# Designing a minibinder against a BadM/Rrf2 family regulator

The target was a transcriptional regulator of the BadM/Rrf2 family from Eubacteriales incertae sedis, possibly just one domain of the protein.

Target sequence: MKITQETDYALRIVLFLSKAGIDNCIEAKTISESERIPFRFALKILRKLTKAGVIKAYRGINGGYALNKTPENITLKDVVEAIDGPICVNRCLYDAAYCNLNRTNTCTVHKALDNVRETLLRELESVNFKNLMEKE

The binder was a helical miniprotein of 93 residues.

Starting sequence: SLFRMRRVLKMIDNPNVGLMEELFLDFLNSGGDKKLLYKLASKYSVEVVDQVLDILDQIYDEAEKNGWSKSFIERLKQFYLVLLDVQKEKMNQ

Computed backbone of the complex, before any changes:
């Protein structure tokens, strides 16, 4: 797995909104300027985070974005998967047709990589945005 | 830049590329009438509007990467923002 620039920006946006508080709706332009994220890129990321239920969008002149959950209920996994989709370590775990031997259930390499994937998921779930806020 | 956009659209595997192109051409031909675009796009489900926005994200990425004209990119931005408002309205219902 590789953390993309988009995912890095998404993590910064959620941290920013966590510090602002769940009751504070922040405009996309303010987020873009404050976190130094290109405006269009911020809009794309905010749309993905909204679709995933991590944040909520408010329309109108006083519109913007706020957390949809408290920071302690938003994990690194939630944000990474909102942006990049389900976490995958290798294609063979995700697409059995890619494995030329078609032995996904019995392959020892496949099982070892699935364990790595599960460990990564647990680590990402163990870090929430309350933890991240408090370490700044 | 319409020619460049149509080439990119042919490479996108999405059932709504035709709708995105139709709405965008209507937007251009109206001189950028945001109220008309909002009304037209509001007829579609939130899922369809979301897929049009996905297509636009890909077009926009290509436009910036390959240096399309700034005026065309500005029209894409205006189009995107109207559709985003439509999506926000539908998600709050």
């Amino acid at each position: 797995m590789k953390i993309t620039q988009e995912t890095d920006y998404a993590l910064r946006i959620v941290l920013f909104l966590s510090k602002a508080g769940i009751d504070n709706c922040i405009e996309a332009k303010t987020i873009s300027e404050s976190e130094r994220i290109p405006f269009r890129f911020a809009l794309k990321i905010l749309r993905k985070l909204t679709k995933a239920g991590v944040i909520k969008a408010y329309r109108g002149i006083n519109g913007g974005y706020a957390l949809n959950k408290t920071p302690e209920n938003i994990t690194l996994k939630d944000v990474v998967e909102a942006i990049d989709g389900p976490i995958c370590v290798n294609r063979c775990l995700y697409d059995a047709a890619y494995c030329n031997l078609n032995r996904t259930n019995t392959c020892t390499v496949h099982k070892a990589l699935d364990n790595v994937r599960e460990t990564l998921l647990r680590e990402l779930e163990s870090v929430n945005f309350k933890n991240l806020m408090e370490k700044e | 830049s319409l020619f460049r956009m149509r080439r990119v659209l042919k490479m996108i595997d999405n059932p709504n590329v035709g709708l995105m192109e139709e709405l965008f051409l209507d937007f251009l031909n109206s001189g950028g009438d945001k109220k008309l675009l909002y009304k037209l796009a509001s007829k579609y489900s939130v899922e369809v509007v979301d897929q049009v926005l996905d297509i636009l994200d890909q077009i926009y990425d290509e436009a910036e990467k390959n240096g399309w004209s700034k005026s065309f990119i500005e029209r894409l931005k205006q189009f995107y923002l109207v559709l985003l408002d439509v999506q926000k309205e539908k998600m709050n219902q």

The site on the target had two parts. A basic helical face displayed R40, K44, R47 and K51, with L43 and T50 among them. Beside it lay the strand residues A57 and Y65 and the glycine-rich loop between them, which included R59, G60, I61 and G63. The binder approached with helices 4 and 5.

All structures and binding effects described here were computed, and none was measured. Each design was made from the current lead, the best design up to that point, and compared with it.

## Helices 4 and 5 on the basic face

The first design, Y80→H + L81→F, was predicted to impair binding severely. Both residues sat in binder helix 5 and had rested against the target's L43, with Y80 also hydrogen bonding to the target's R47. The variant could not be placed reliably on the target. A shorter ring at position 80 and a bulkier one at 81 may have fitted poorly together, but their effects could not be separated.

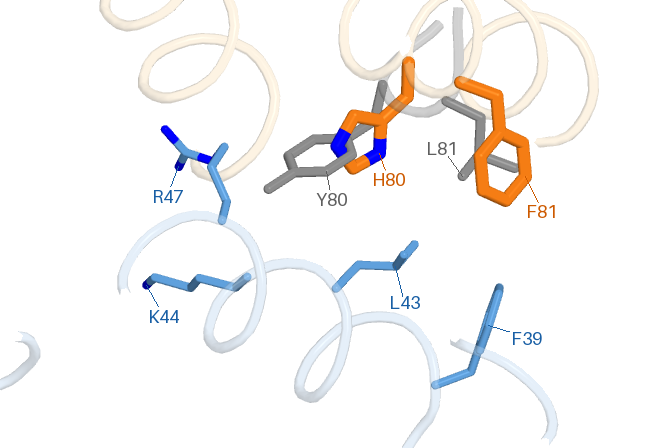
Y80→H + L81→F near the target's F39, L43, K44 and R47, with old side chains in gray, new ones in orange and target residues in blue. Dashes in these pictures mark polar contacts in a single prediction; the text counts only contacts that most of the models share.

The single substitution L56→D, in helix 4, was inferior by the score. The leucine had made no lasting contact with the target, and the aspartate variant had no dependable binding geometry. An acid might seem suited to such a basic surface, but no contact was available to explain the result. The starting design remained the lead.

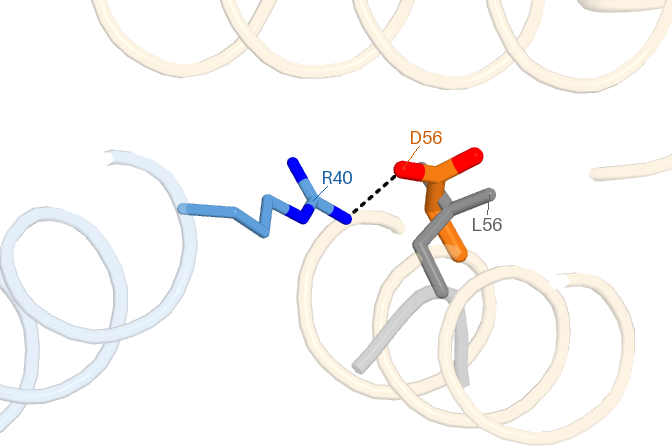
L56→D beside the target's R40.

L56→D + Q87→F was predicted to be strongly beneficial and became the current lead. In helix 5, Q87 had touched only the target's R47, whereas F87 lay against R47, T50 and K51. Arginine and lysine have long hydrocarbon stems, so even a charged face can offer an aromatic ring a nonpolar seat. The binder's D56 now formed a salt bridge with the target's R40, while the binder's D61 gave up its bridges to R40 and K44. Since L56→D alone had scored lower, the phenylalanine probably made the difference, perhaps by settling a pose in which the aspartate could pair.

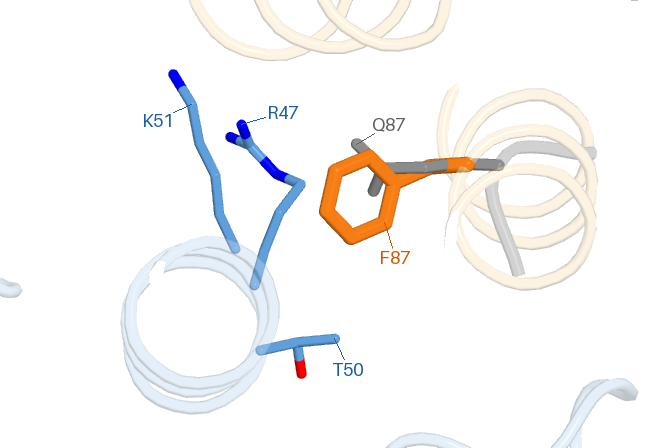
Q87→F with the target's R47, T50 and K51.

## The target loop and the surroundings of R47

The next design, D85→E + F87→M, was expected to hurt. The binder's D85, in helix 5, had formed a salt bridge with the target's R59 and a hydrogen bond to the backbone of G60. Glutamate kept the hydrogen bond but not the bridge, and the binder's Y38 and K88 also lost touch with R59. M87 still met the target's R47 and K51 but no longer reached T50. A flexible methionine plausibly covered this patch less well than a flat ring, although both sites had changed at once.

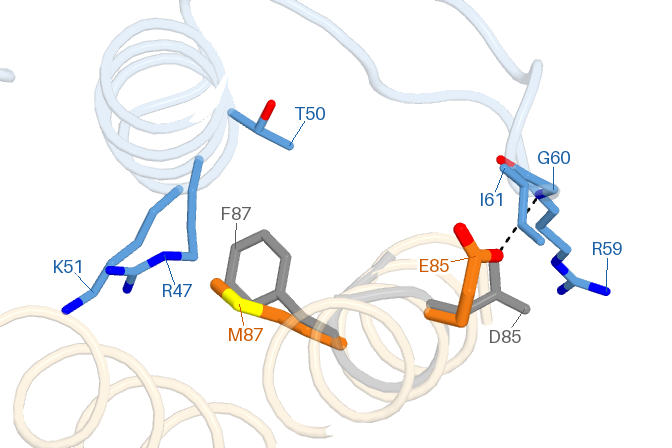
D85→E + F87→M with the target's R47, T50, K51, R59, G60 and I61.

Y60→Q + D85→E was far inferior by the score. The binder's Y60, in helix 4, had leaned on the target's R40, while D85 had held the loop at R59 and G60. No trustworthy complex emerged for the variant. Glutamine lacks the broad face that tyrosine offers an arginine, and because E85 had been compatible with a defined pose in the previous design, suspicion fell mainly on the lost ring.

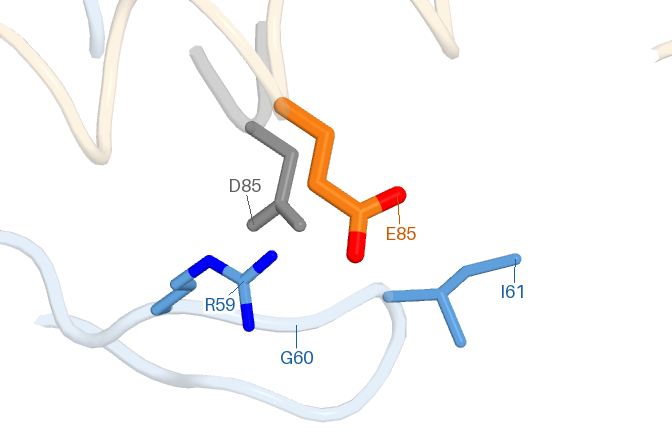
D85→E, overlaid on the earlier design's pose, near the target's R59, G60 and I61.

With L53→V + D54→V, the predicted effect was strongly deleterious. These neighbors in helix 4 had both engaged the target's R47, the leucine through nonpolar contact and the aspartate through a salt bridge. The variant's position on the target was uncertain. Valine is shorter than leucine, carries no charge and is a relatively poor helix former, so the pair may have weakened both the hold on R47 and the helix presenting it.

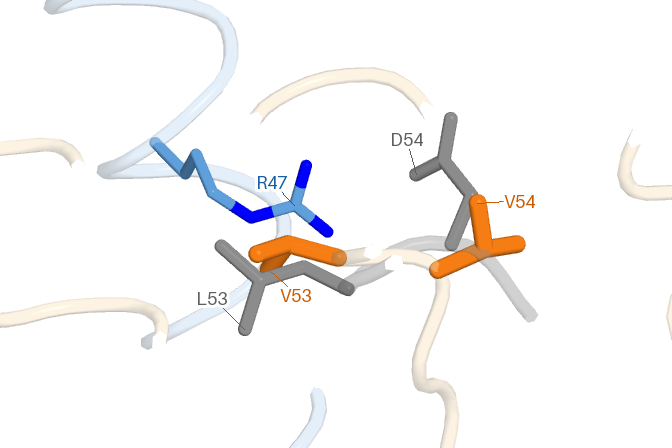
L53→V + D54→V, superimposed on the earlier design's pose, beside the target's R47.

K34→Y was predicted to be neutral and was not kept. This position lay in binder helix 3, and neither lysine nor tyrosine made a persistent contact with the target, which was consistent with the unchanged outcome.

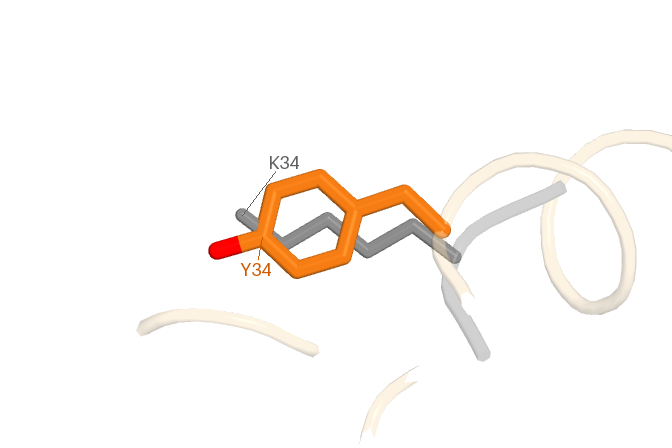
K34→Y, with no target residue close enough to be drawn.

L53→E + D54→R was expected to hurt badly. The binder's nonpolar contact and salt bridge with the target's R47 were again at stake, and again no convincing pose was found. Arginine at position 54 would bring positive charge toward the target's R47 and K51, and an acid at position 53 apparently could not compensate. The lead still carried only L56→D and Q87→F.

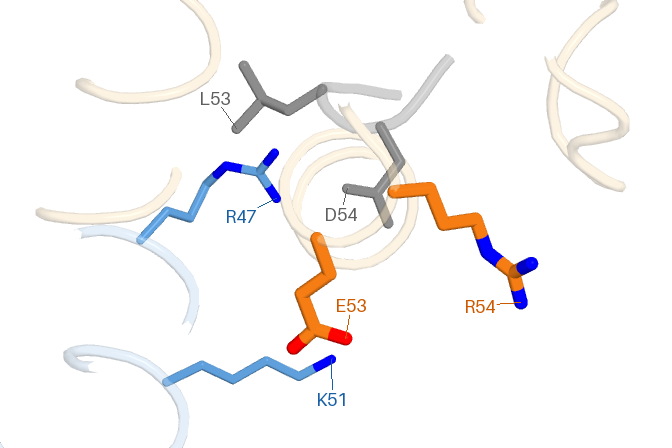
L53→E + D54→R, placed on the earlier design's pose, with the target's R47 and K51.

## The R40 end and the edge of the interface

K77→D, in helix 5, was predicted to improve binding and was carried forward. The lysine had only grazed the target's R40, and the aspartate made no stable contact of its own. Elsewhere, the binder's D56 gained a salt bridge to the target's K44, its D57 lost one to R47, and its Y80 slipped off R40 and L43. These shifts did not clearly explain the gain. A reasonable inference was that replacing a positive charge with a negative one suited the basic face even without direct pairing.

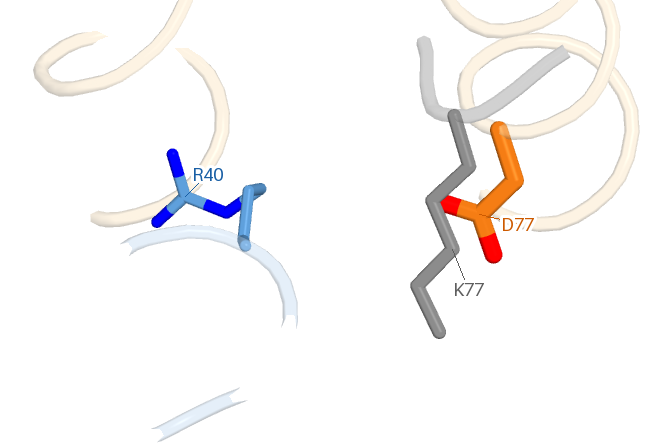
K77→D near the target's R40.

K34→Y + Y80→H was superior by the score and became the new lead. Neither old side chain had been in regular contact with the target in the preceding lead. Now Y34 touched the target's I61, and H80 rested against R40. The binder's D77 formed a salt bridge with R40, its D57 regained R47, and its K88 added a hydrogen bond to the backbone of the target's G63, while the bridge from D56 to K44 disappeared.

Neither substitution could take sole credit. K34→Y had been neutral on an earlier lead, and Y80→H had been part of a much poorer design alongside L81→F. The value of a side chain thus appeared to depend on its surroundings.

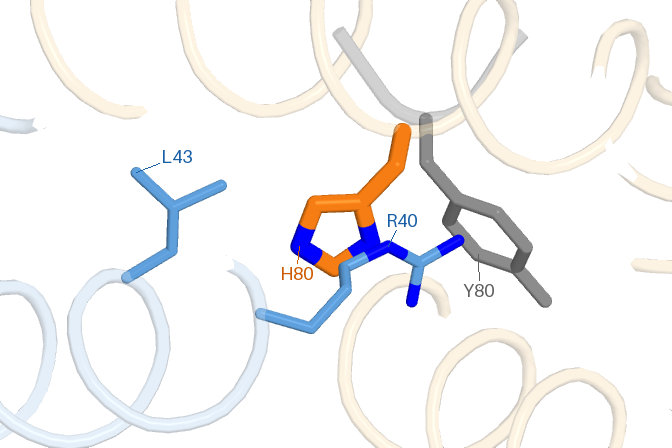
Y80→H with the target's R40 and L43.

## The end of helix 5 and the contacts along helix 4

K88→W was predicted to be highly deleterious. The binder's lysine, late in helix 5, had lain along the target's A57 and Y65 and hydrogen bonded to the backbone of G60 and G63. Tryptophan kept contact with A57 and Y65, reached the target's T50 and hydrogen bonded to Y65, but the bonds to the loop backbone were gone, as was the contact between the binder's Y34 and the target's I61. The large, rigid ring may have been hard to accommodate beside the loop despite the new contacts it made.

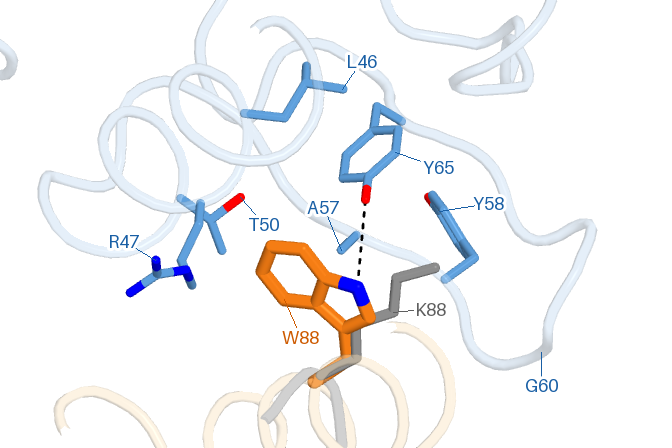
K88→W among the target's L46, R47, T50, A57, Y58, G60 and Y65.

Y60→F + M91→K was predicted to impair binding. The binder's F60 still lay on the target's R40, and K91, near the end of helix 5, touched the target's T50 as methionine had. The binder's Y34 lost I61, however, and its K88 lost the bond to G63. The retained contacts left the cause unclear. A new positive charge near the target's K51 could have been unfavorable, though the missing tyrosine hydroxyl might also have mattered.

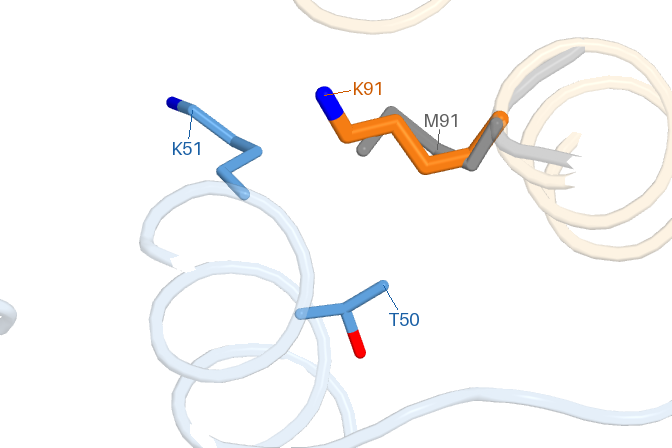
M91→K beside the target's T50 and K51.

K88→V + E89→V left the score essentially unchanged and was not adopted. V88 touched the target's A57 and R59 but could not make lysine's hydrogen bonds to the loop. V89 settled against R59, which glutamate had only brushed. The binder's D85 traded its bond to the target's G60 for a salt bridge with R59, and the binder's Y34 and L81 both left I61. The loop could apparently be engaged in more than one way, which suggested that tryptophan's bulk had mattered more than the loss of lysine's hydrogen bonds.

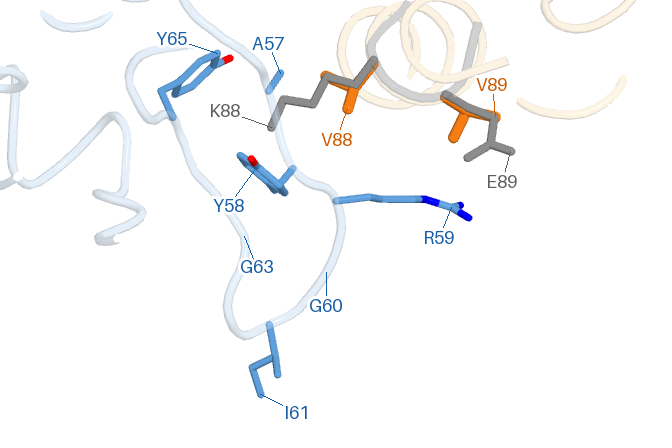
K88→V + E89→V with the target's A57, Y58, R59, G60, I61, G63 and Y65.

D50→K was expected to hurt binding greatly. In helix 4, the binder's D50 had formed salt bridges with the target's R47 and K51, along with a backbone hydrogen bond to R47. With lysine, no well-defined complex was obtained. This isolated charge reversal most likely replaced attraction to both basic residues with repulsion.

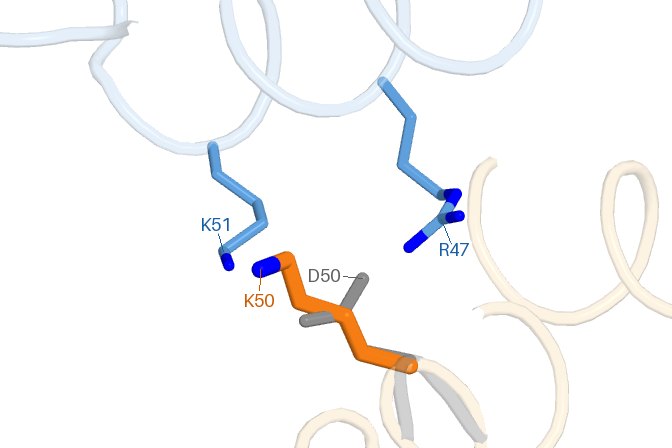
D50→K, laid over the earlier design's pose, with the target's R47 and K51.

For L53→M + D85→E, the prediction was neutral, so the lead stood. Methionine lay against the target's R47 as leucine had, and glutamate preserved the hydrogen bond to the backbone of the target's G60. The binder's M91 gained contact with K51, while its D50 lost some contact with R47 and K51 and its Y34 left I61. Both substitutions conserved the original chemistry, which probably explained the tolerance.

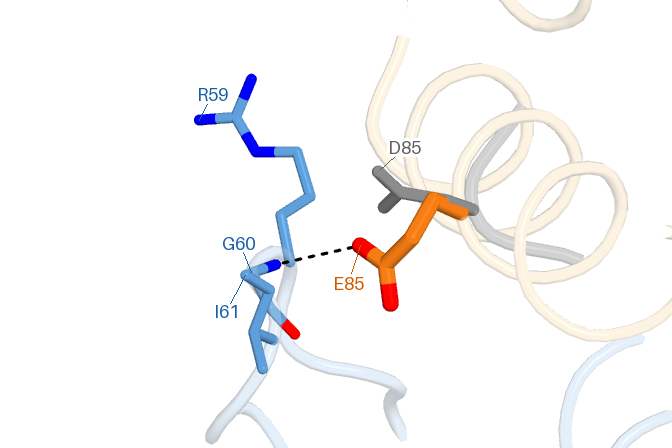
D85→E near the target's R59, G60 and I61.

D85→E alone was neither superior nor inferior by the score and was not retained. The longer acid still hydrogen bonded to the target's G60 backbone. The binder's Y34 and L81 lost I61 and its D50 lost the backbone bond to R47, with little predicted cost. This suggested that F87→M and Y60→Q had caused the earlier declines involving E85, although those designs came from a different lead.

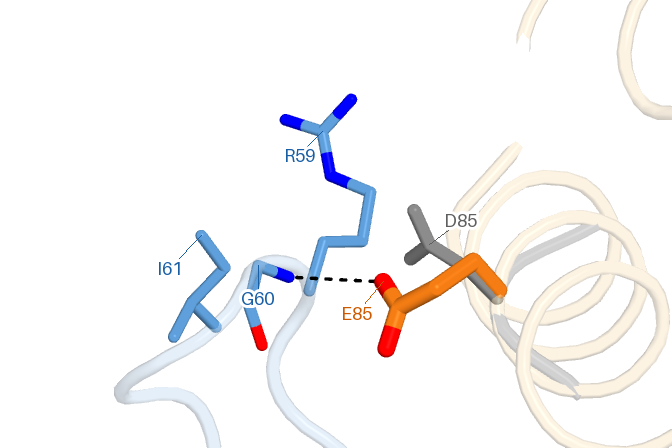
D85→E on its own, with the target's R59, G60 and I61.

## The whole interface

The best design carried K34→Y + L56→D + K77→D + Y80→H + Q87→F. It was far superior to the starting design by the score, and its interface was predicted with confidence.

Final sequence: SLFRMRRVLKMIDNPNVGLMEELFLDFLNSGGDYKLLYKLASKYSVEVVDQVLDIDDQIYDEAEKNGWSKSFIERLDQFHLVLLDVFKEKMNQ

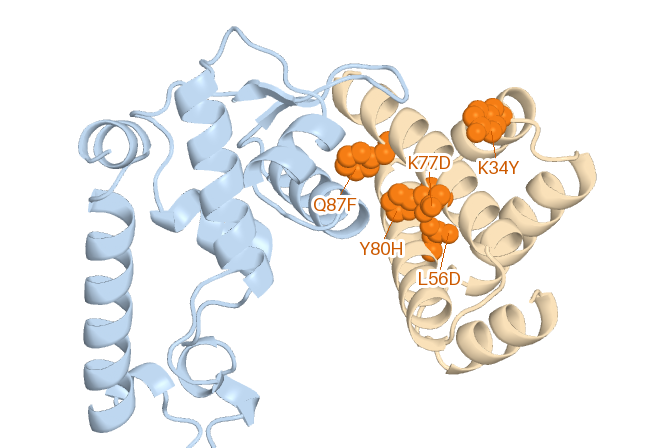
The final complex, with the target in pale blue, the binder in pale orange and the side chains that differ from the start as orange spheres.

The predictions favored a binder that met the target's basic residues with both acids and nonpolar surfaces. Around the target's R47 and K51, that meant acids at binder positions 50 and 54, leucine or methionine at 53, and a phenylalanine at 87 that also covered T50, with methionine nearby at 91. Around the target's R40, the favored arrangement combined binder aspartates at 56, 57 and 77 with tyrosine at 60 and histidine at 80, although D56 and H80 appeared in improved designs only with the right accompanying changes.

The target's loop was more permissive. Either acid served at binder position 85, lysine at 88 could give way to valine when 89 was also valine, and contact with the target's I61 appeared dispensable. The predictions argued against positive charge facing the basic helix, especially at binder position 50, against changing the chemistry of positions 53 and 54 together, against giving up the rings at 60 and 87, and against a side chain as bulky as tryptophan at 88.